# Side-chain recognition in a minibinder for an Imm10 family immunity protein

The target is an Imm10 family immunity protein from Actinomycetes.

Target sequence: MSEAAYGDGQDPRQDRRLEDDAMDTPHAYAPSTLRDVGEDDDGVYVIAVGETGDPESWQLALMECDEEAAEDPQEIALGCDTYCLVVDPGQATHYGGVLECEVAGTRLRLSLTSEAAAALALPADVSFGLSLTADQVALLKRGLARVLSSGRTNARPVLLQI

Starting binder sequence: SFKDYLLYLRFRAFLNDPEKARPLIRVLYREYGEDFREDLKEAIEKYTDDEEERKRLMEERLKEFEKIIEKEEKKKQ

Backbone model:
């Protein structure tokens, strides 16, 4: 009868061992709900969505392919000749990688290549609830359609239902 | 403003990976031009508290920015 009576907060300062030591896998993160959307078109079109309107909250920006990137051999070699995804905080960046994008009812669903998901620290399949006005949803749909149909053809989604 | 946020986002992306941020830098150049050095310094100060990293970033990112700007200026001639 040694330490059978633990399981508790009885000994919180001692090391509590989880028997699962197989591996330490980084956790992807995405909020469950998006509450803000914005766009900007000052040379390069951007549509962005956020968990809140606070710039320090989680955000995803989708930037239309820059026309000059498609003409620069160095940028083509780096794969910059398509739309760009940026996740904040952390500003993880990845060009292309959206396989499927669907806006249905009050939800946005994205399916990403494994490379994009890893680079952005997102689940490869993510679904967001949309807490947006009808005008904001219309803006989001227009922005997604514009951005995701830009750039090299092989980076565009195989399914875009908005 | 949201426009200000997007410009800030481009600065942070540039600090993370300047080569992949080259398309984003063209927008920064149009918005900040000659003031880029001061805005870059501010962005770096928000990015890290490590003074040695700040110095390295300032030197490296300014050189990369200048290379891009030289290319853009040649297009205008």
């Amino acid at each position: 009868m040694s330490e059978a009576a633990y399981g508790d907060g009885q000994d919180p300062r001692q090391d509590r061992r989880l028997e699962d030591d197989a591996m330490d896998t980084p956790h992807a993160y995405a909020p469950s709900t998006l509450r803000d959307v914005g766009e900007d078109d000052d040379g390069v079109y951007v549509i962005a969505v956020g968990e809140t309107g606070d710039p320090e909250s989680w955000q995803l920006a989708l930037m239309e392919c820059d026309e000059e990137a498609a003409e620069d051999p160095q940028e083509i070699a780096l794969g910059c000749d398509t739309y760009c995804l940026v996740v904040d905080p952390g500003q993880a960046t990845h060009y292309g990688g959206v396989l499927e994008c669907e806006v249905a009812g009050t939800r946005l669903r994205l399916s990403l290549t494994s490379e994009a998901a890893a680079a952005l620290a997102l689940p490869a399949d993510v679904s967001f609830g949309l807490s947006l006005t009808a005008d904001q949803v219309a803006l989001l749909k227009r922005g997604l359609a514009r951005v995701l149909s830009s750039g090299r053809t092989n980076a565009r989604p195989v399914l875009l239902q908005i | 403003s949201f426009k200000d946020y997007l410009l800030y986002l481009r600065f942070r992306a540039f600090l993370n990976d300047p080569e992949k941020a080259r398309p984003l830098i063209r927008v920064l150049y149009r918005e900040y031009g000659e003031d880029f050095r001061e805005d870059l310094k501010e962005a770096i100060e928000k990015y890290t508290d490590d003074e040695e990293e700040r110095k390295r970033l300032m030197e490296e990112r300014l050189k990369e920015f200048e290379k891009i700007i030289e290319k853009e200026e040649k297009k205008k001639q």

All structures and changes in binding described here are computed predictions, not measurements.

## 1. E19W

The starting binder is the first parent sequence. Its Glu19, in helix 2, only grazes target Leu78. With E19W in place, the binder is predicted to bind far worse, and the mutation is dropped. The variant cannot be placed reliably on the target, so no contacts explain the loss. This peripheral site may be unsuited to a bulky ring.

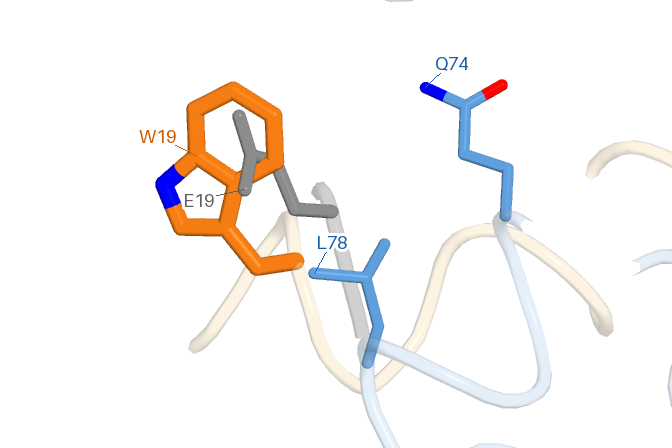
E19W near target Gln74 and Leu78, with the old side chain gray, the new one orange and target residues blue. Here and below, any dashes link polar atoms that lie close in one sampled model; the text goes by what most predictions agree on, which may be fewer bonds.

## 2. R12D

Binder Arg12, in helix 1, forms a salt bridge with target Asp88 and rests against Gln91. For R12D, predicted binding is down, and Arg12 stays. The aspartate still meets Gln91, but the bridge is gone. Facing Asp88 with another negative charge is the likely cost.

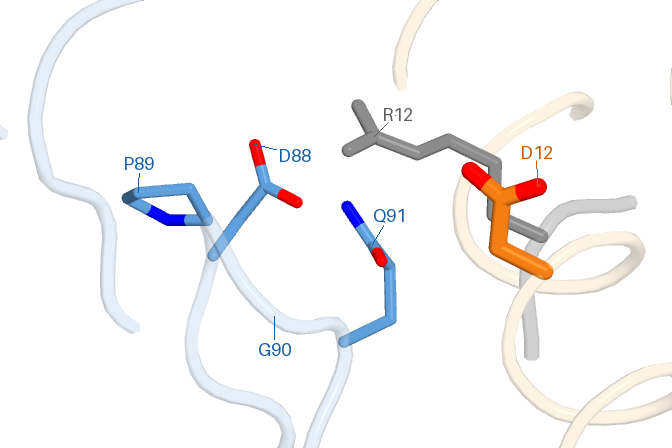
R12D with target Asp88, Pro89, Gly90 and Gln91.

## 3. N16A

Binder Asn16, in helix 1, hydrogen-bonds to the target backbone at Gly90 and Gln91. The N16A variant is expected to bind more loosely than the parent sequence and is set aside. Ala16 makes no lasting contact. Elsewhere, binder Lys71 gains a hydrogen bond to target Gln74, and binder Lys75 switches from target Glu68 to Asp72. These shifts apparently do not make up for the missing amide.

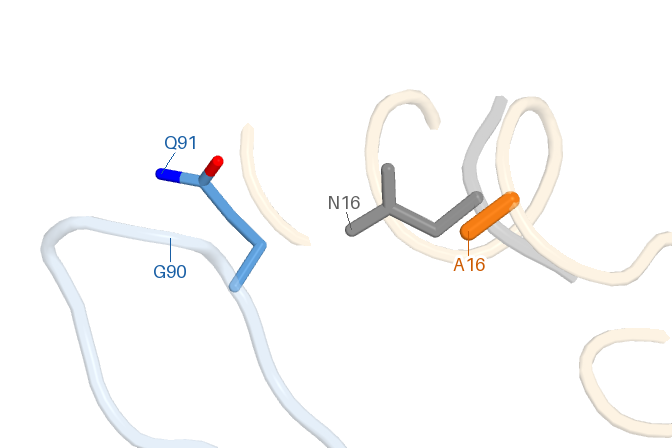
N16A with target Gly90 and Gln91.

## 4. R26K

Binder Arg26, in helix 2, forms salt bridges with target Asp66, Glu68 and Glu75. Compared with the parent sequence, R26K produces far looser modelled binding, so arginine is retained. No dependable bound arrangement emerges. Since lysine preserves the charge, this acidic cluster probably needs the reach of arginine and its broad guanidinium group, which can donate hydrogen bonds in several directions.

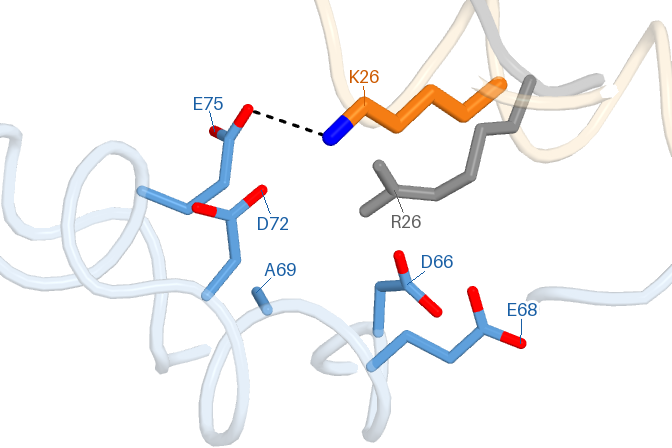
R26K with target Asp66, Glu68, Ala69, Asp72 and Glu75.

## 5. F2N

Binder Phe2, in helix 1, lies across target strand residues Gly38, Glu39, Asp40 and Ala48. Computed binding after F2N is about the same, and the parent sequence stands.

Asn2 touches only Asp40. Binder Leu9 shifts from target Asp88 to Met63, while binder Arg12 loses its bridge to Asp88 and binder Asn16 its bond to Gly90. The tolerance suggests that the phenyl ring contributes little net benefit here.

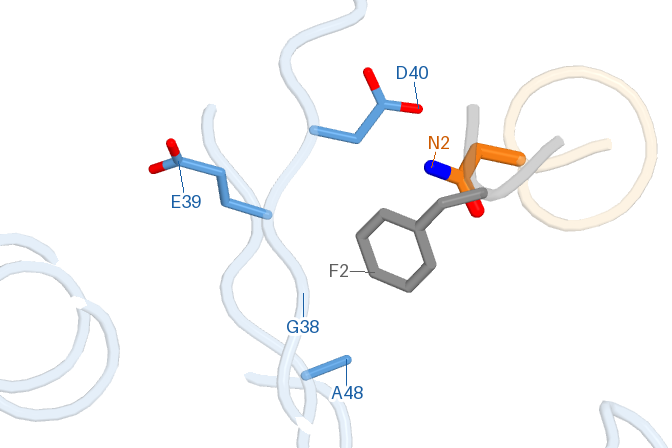
F2N with target Gly38, Glu39, Asp40 and Ala48.

## 6. K75L

Binder Lys75, in helix 4, pairs with target Glu68. With K75L in place, the binder is predicted to bind worse, and lysine is kept. Leu75 finds no stable partner, although binder Leu9 and Pro23 gain contacts with target Met63 and Ala69, respectively. An uncharged, hydrophobic side chain is probably a poorer match for this acidic edge.

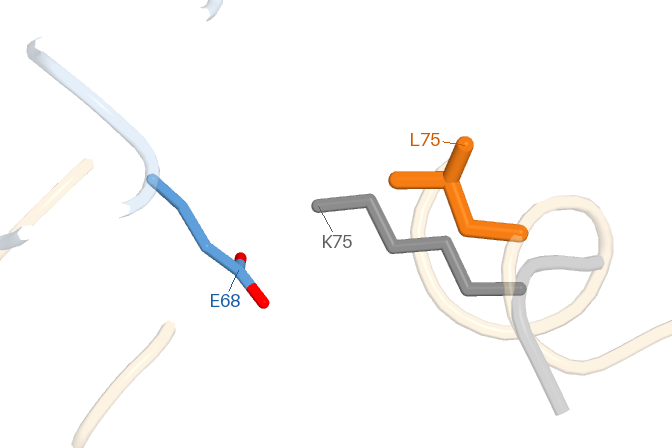
K75L with target Glu68.

## 7. Y5R

Binder Tyr5, in helix 1, leans on target Gln59 and hydrogen-bonds to Asp88. For Y5R, predicted binding is up, and the variant becomes the parent sequence.

Arg5 forms a salt bridge with target Asp36, bonds to the backbone of Gly53 and lies against Pro55. Pairing with an available carboxylate and engaging the nearby loop plausibly outweigh the accompanying loss of the bonds from binder Asn16 to target Gly90 and Gln91.

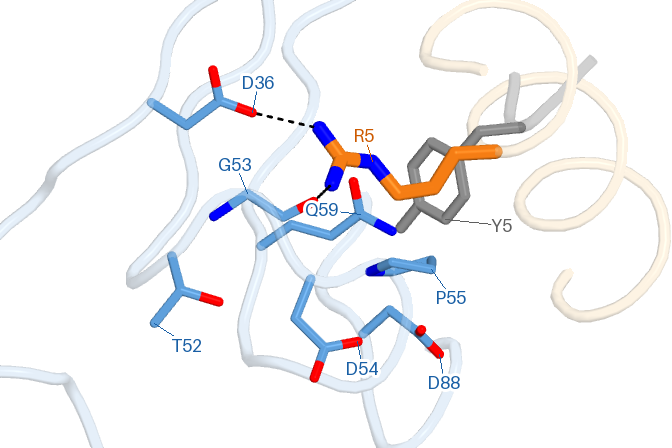
Y5R with target Asp36, Gly53, Pro55, Gln59 and Asp88.

## 8. L24E

Binder Leu24, in helix 2, sits against target Met63. The L24E variant is expected to bind far more loosely than the parent sequence and is discarded. Its placement on the target is too uncertain to assign contacts. A likely cause is the cost of stripping water from a carboxylate to set it against a nonpolar surface.

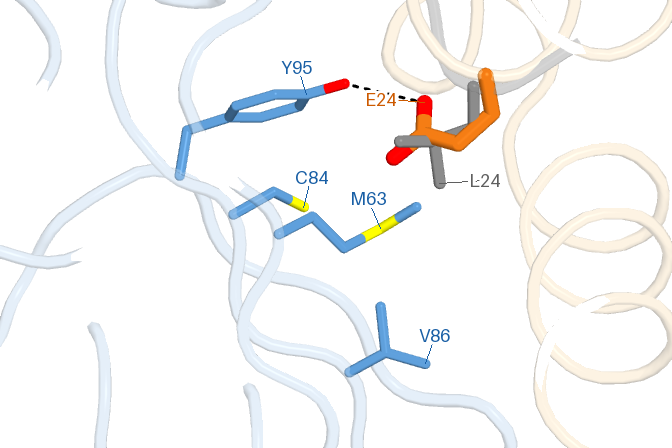
L24E with target Met63, Cys84, Val86 and Tyr95.

## 9. D17E

Binder Asp17 occupies a loop and has no persistent partner on the target. Compared with the parent sequence, D17E produces roughly equivalent modelled binding and is not adopted.

The longer side chain reaches target Thr93 with a hydrogen bond. Binder Lys3 gains a bridge to target Asp42, while binder Arg5 bonds to the target backbone at Ser57 and takes over the Asp88 bridge from binder Arg12. Such polar contacts may gain little over contacts with water.

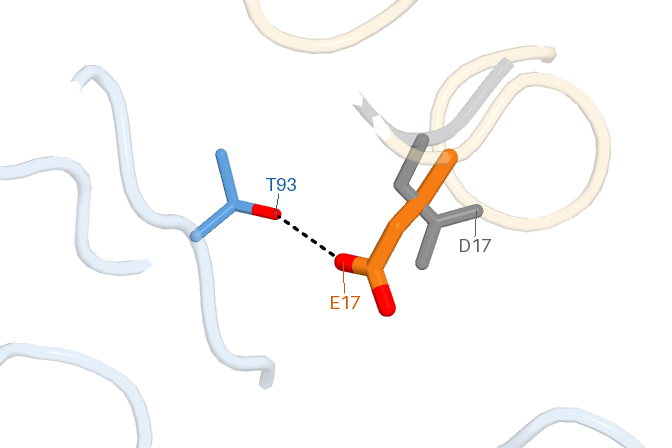
D17E with target Thr93.

## 10. P23E

Binder Pro23, in helix 2, nestles against target Cys80. Computed binding after P23E is much weaker, and proline stays. The variant has no well-defined position on the target. Glutamate is both longer and charged, so it may fit poorly beside Cys80 and be repelled by nearby target Glu75.

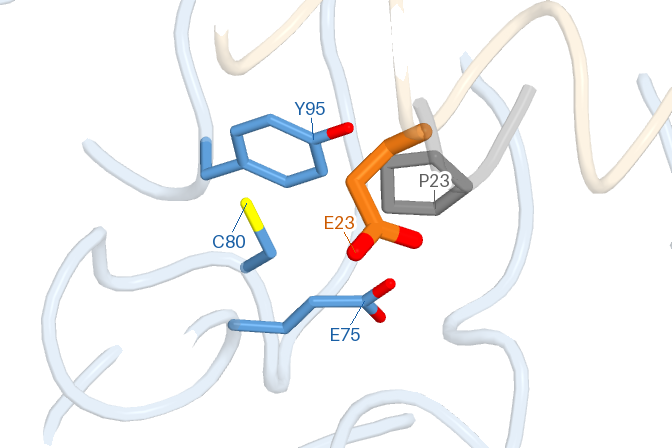
P23E, overlaid on the pose of the parent sequence, with target Glu75, Cys80 and Tyr95.

## 11. E72N

Binder Glu72, in helix 4, lies near target Glu68, which is also negative. With E72N in place, the binder is predicted to bind worse, and the mutation is dropped.

Asn72 only brushes Glu68. Binder Lys3 gains a bridge to target Asp42 as binder Arg10 loses one, and binder Lys75 no longer pairs with Glu68. These indirect changes may outweigh any relief from repulsion.

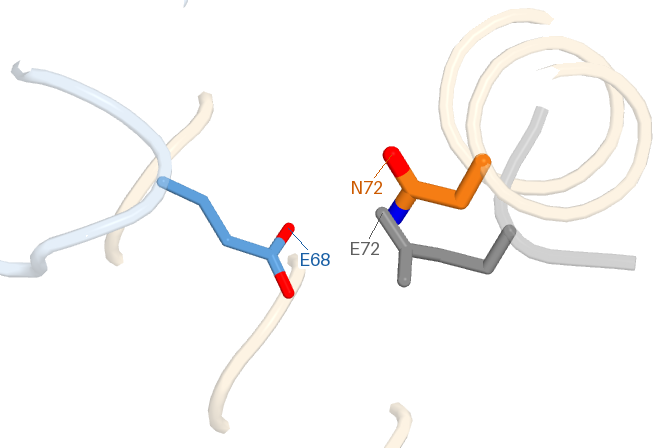
E72N with target Glu68.

## 12. E31N

Binder Glu31, in helix 2, touches target loop residue Asp42. The E31N variant is expected to bind about as well as the parent sequence, which is retained. Asn31 keeps the contact and adds a hydrogen bond to the Asp42 backbone, perhaps merely replacing one made with water.

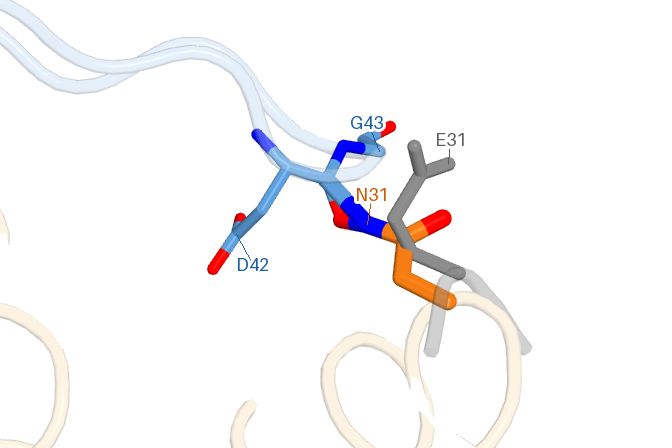
E31N with target Asp42 and Gly43.

## 13. P23R

P23R puts a long, positive side chain in place of binder Pro23, the helix 2 neighbor of target Cys80. Compared with the parent sequence, it produces far looser modelled binding and is discarded.

Arg23 touches target Ala69 and Tyr95 and bonds to the backbone of Cys80 and Thr82, while binder Arg5 gains a backbone bond at target Thr52. However, binder Arg10 loses target Asp42 and Met63, and binder Arg26 loses its packing against Glu68. Since long side chains of either charge fare badly, the site probably favors the compact, rigid shape of proline.

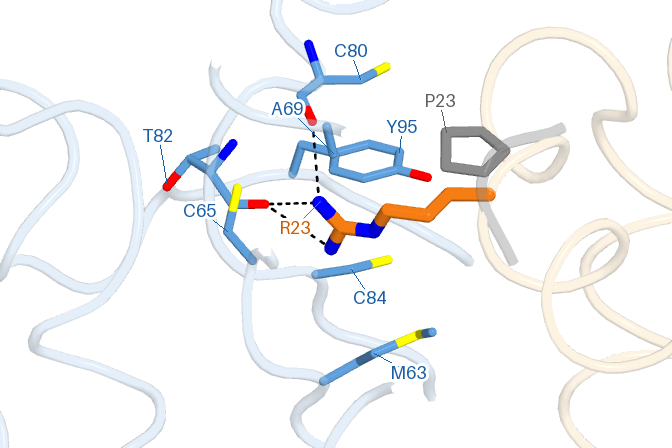
P23R with target Met63, Ala69, Cys80, Thr82 and Tyr95.

## 14. L24F

L24F substitutes an aromatic ring for binder Leu24, which meets target Met63 from helix 2. Computed binding after this mutation is stronger, and Phe24 joins Arg5 in the parent sequence.

The ring spans target Met63, Cys84, Val86 and Thr93. Binder Asn16 re-engages target Gln91, although binder Val27 loses target Gly43 and Asp66, and binder Arg30 loses its bridge to Asp66. Fuller coverage of a largely nonpolar strand surface is the likely benefit, consistent with the poor result for glutamate here.

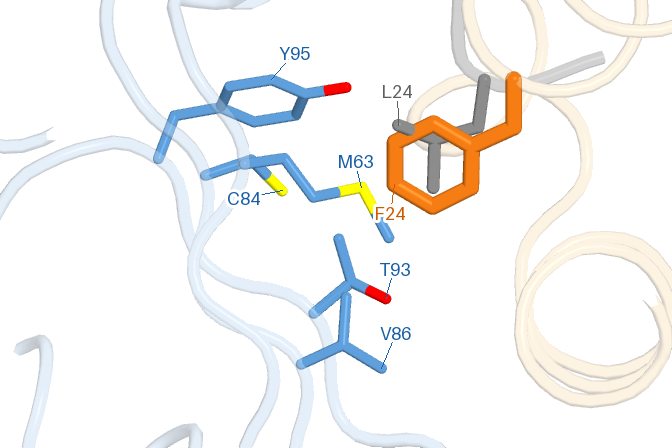
L24F with target Met63, Cys84, Val86, Thr93 and Tyr95.

## 15. F2W

Binder Phe2, in helix 1, now covers target Val37, Gly38, Glu39 and Ala48. For F2W, predicted binding is up, and the mutation is carried forward.

Trp2 hydrogen-bonds to target Asp36 and spreads over Asp36 to Gly38, Ala48 to Gly50, and Gln59. Binder Arg5 gives up Asp36 and Gly53 for the target backbone at Thr52, Asp54 and Ser57, and binder Lys75 loses target Glu68. Glycine and alanine leave room for a broad ring on these strands. Since phenylalanine and asparagine fare alike, the gain probably reflects the indole's combination of wider coverage and a hydrogen-bond donor.

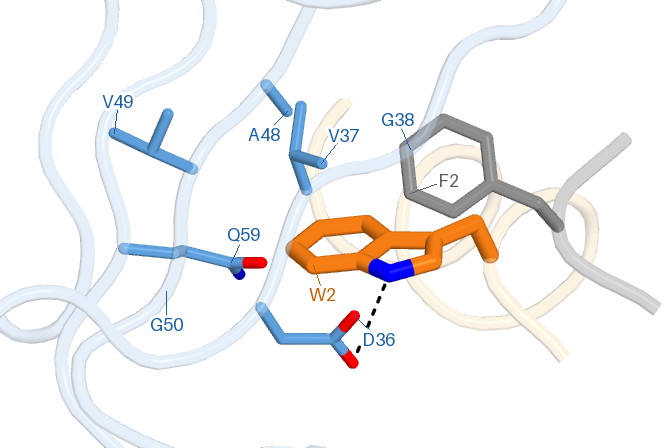
F2W with target Asp36, Val37, Gly38, Ala48, Val49, Gly50 and Gln59.

## 16. E72K

E72K reverses the charge of binder Glu72, in helix 4, beside target Glu68. The variant is expected to bind on a par with the parent sequence, so Glu72 stays.

Lys72 forms a salt bridge with Glu68. Binder Arg10 regains target Met63 and binder Val27 regains Gly43 and Asp66, while binder Pro23 loses Asp66 and Ala69. Neither removing nor reversing the charge helps, which suggests that the apparent repulsion costs little.

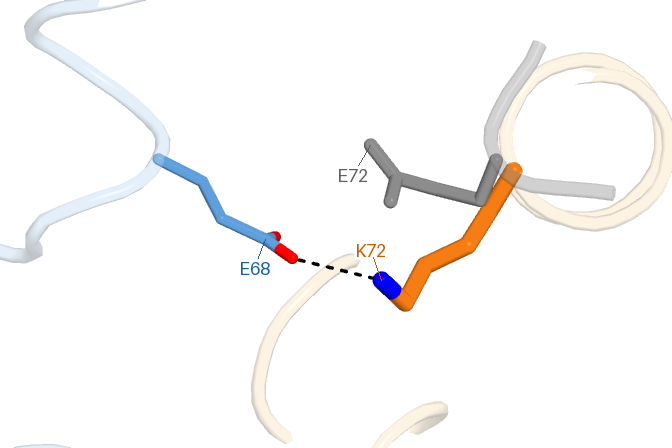
E72K with target Glu68.

## 17. R5Y

Binder Arg5, in helix 1, now bonds to the target backbone at Thr52, Asp54 and Ser57 and to the Ser57 and Gln59 side chains, while resting against Pro55 and Gln59. Compared with the parent sequence, R5Y produces tighter modelled binding, and the reversion is kept.

Tyr5 lies against target Pro55, Gln59 and Asp88 and hydrogen-bonds to Asp88. Binder Lys3, Arg22 and Val27 gain target Asp40, Asp72 and Gly43, respectively, while binder Trp2 loses Gly50 and binder Pro23 loses Asp66 and Ala69. Arginine's earlier advantage may have depended on its bridge to Asp36. With Trp2 engaging that carboxylate, tyrosine appears the better neighbor.

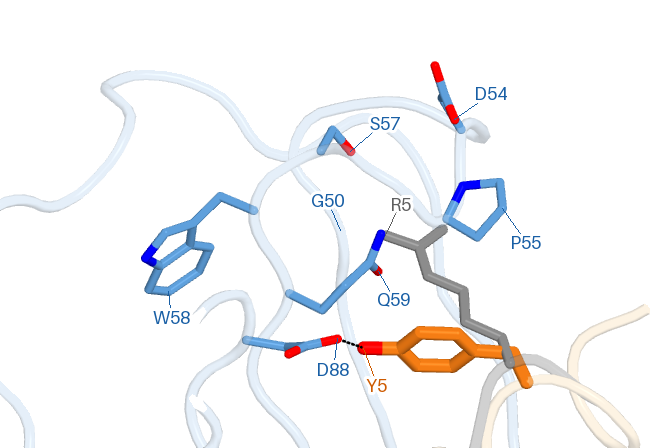
R5Y with target Asp54, Pro55, Ser57, Gln59 and Asp88.

## What the target wants from a binder

The best design is variant 17, which differs from the start by F2W/L24F. It is predicted to bind far better than the starting binder, and its interface is modelled with confidence.

Final binder sequence: SWKDYLLYLRFRAFLNDPEKARPFIRVLYREYGEDFREDLKEAIEKYTDDEEERKRLMEERLKEFEKIIEKEEKKKQ

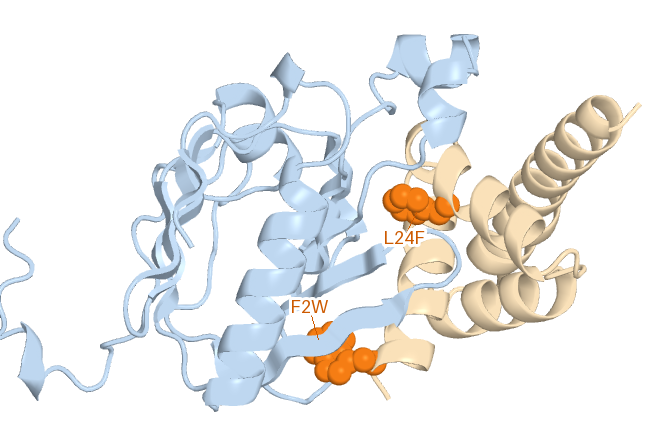
The final complex, with the target pale blue, the binder pale orange and the side chains changed by F2W/L24F as orange spheres.

The predictions favor aromatic coverage of the target's strands: tryptophan at binder position 2, over target Gly38 and Ala48 and bonded to Asp36, and phenylalanine at position 24, over target Met63, Cys84 and Val86. Binder position 5 depends on context, with arginine preferred in the starting background and tyrosine once both of those rings are present.

Around these residues, the predictions favor keeping binder Pro23 against target Cys80, Arg26 within the target's cluster of Asp66, Glu68 and Glu75, Arg12 beside target Asp88, and Asn16 at the target backbone of Gly90 and Gln91. Lysine is preferred to leucine at binder position 75, although its salt bridge is absent from the final model.

The largest predicted penalties come from tryptophan at binder position 19, long charged residues at 23, glutamate at 24 and lysine at 26. Asparagine at 72 is also disfavored. Extra polar contacts at 17, 31 and 72 bring no clear predicted gain, so a new hydrogen bond or salt bridge alone is little reason to expect tighter binding.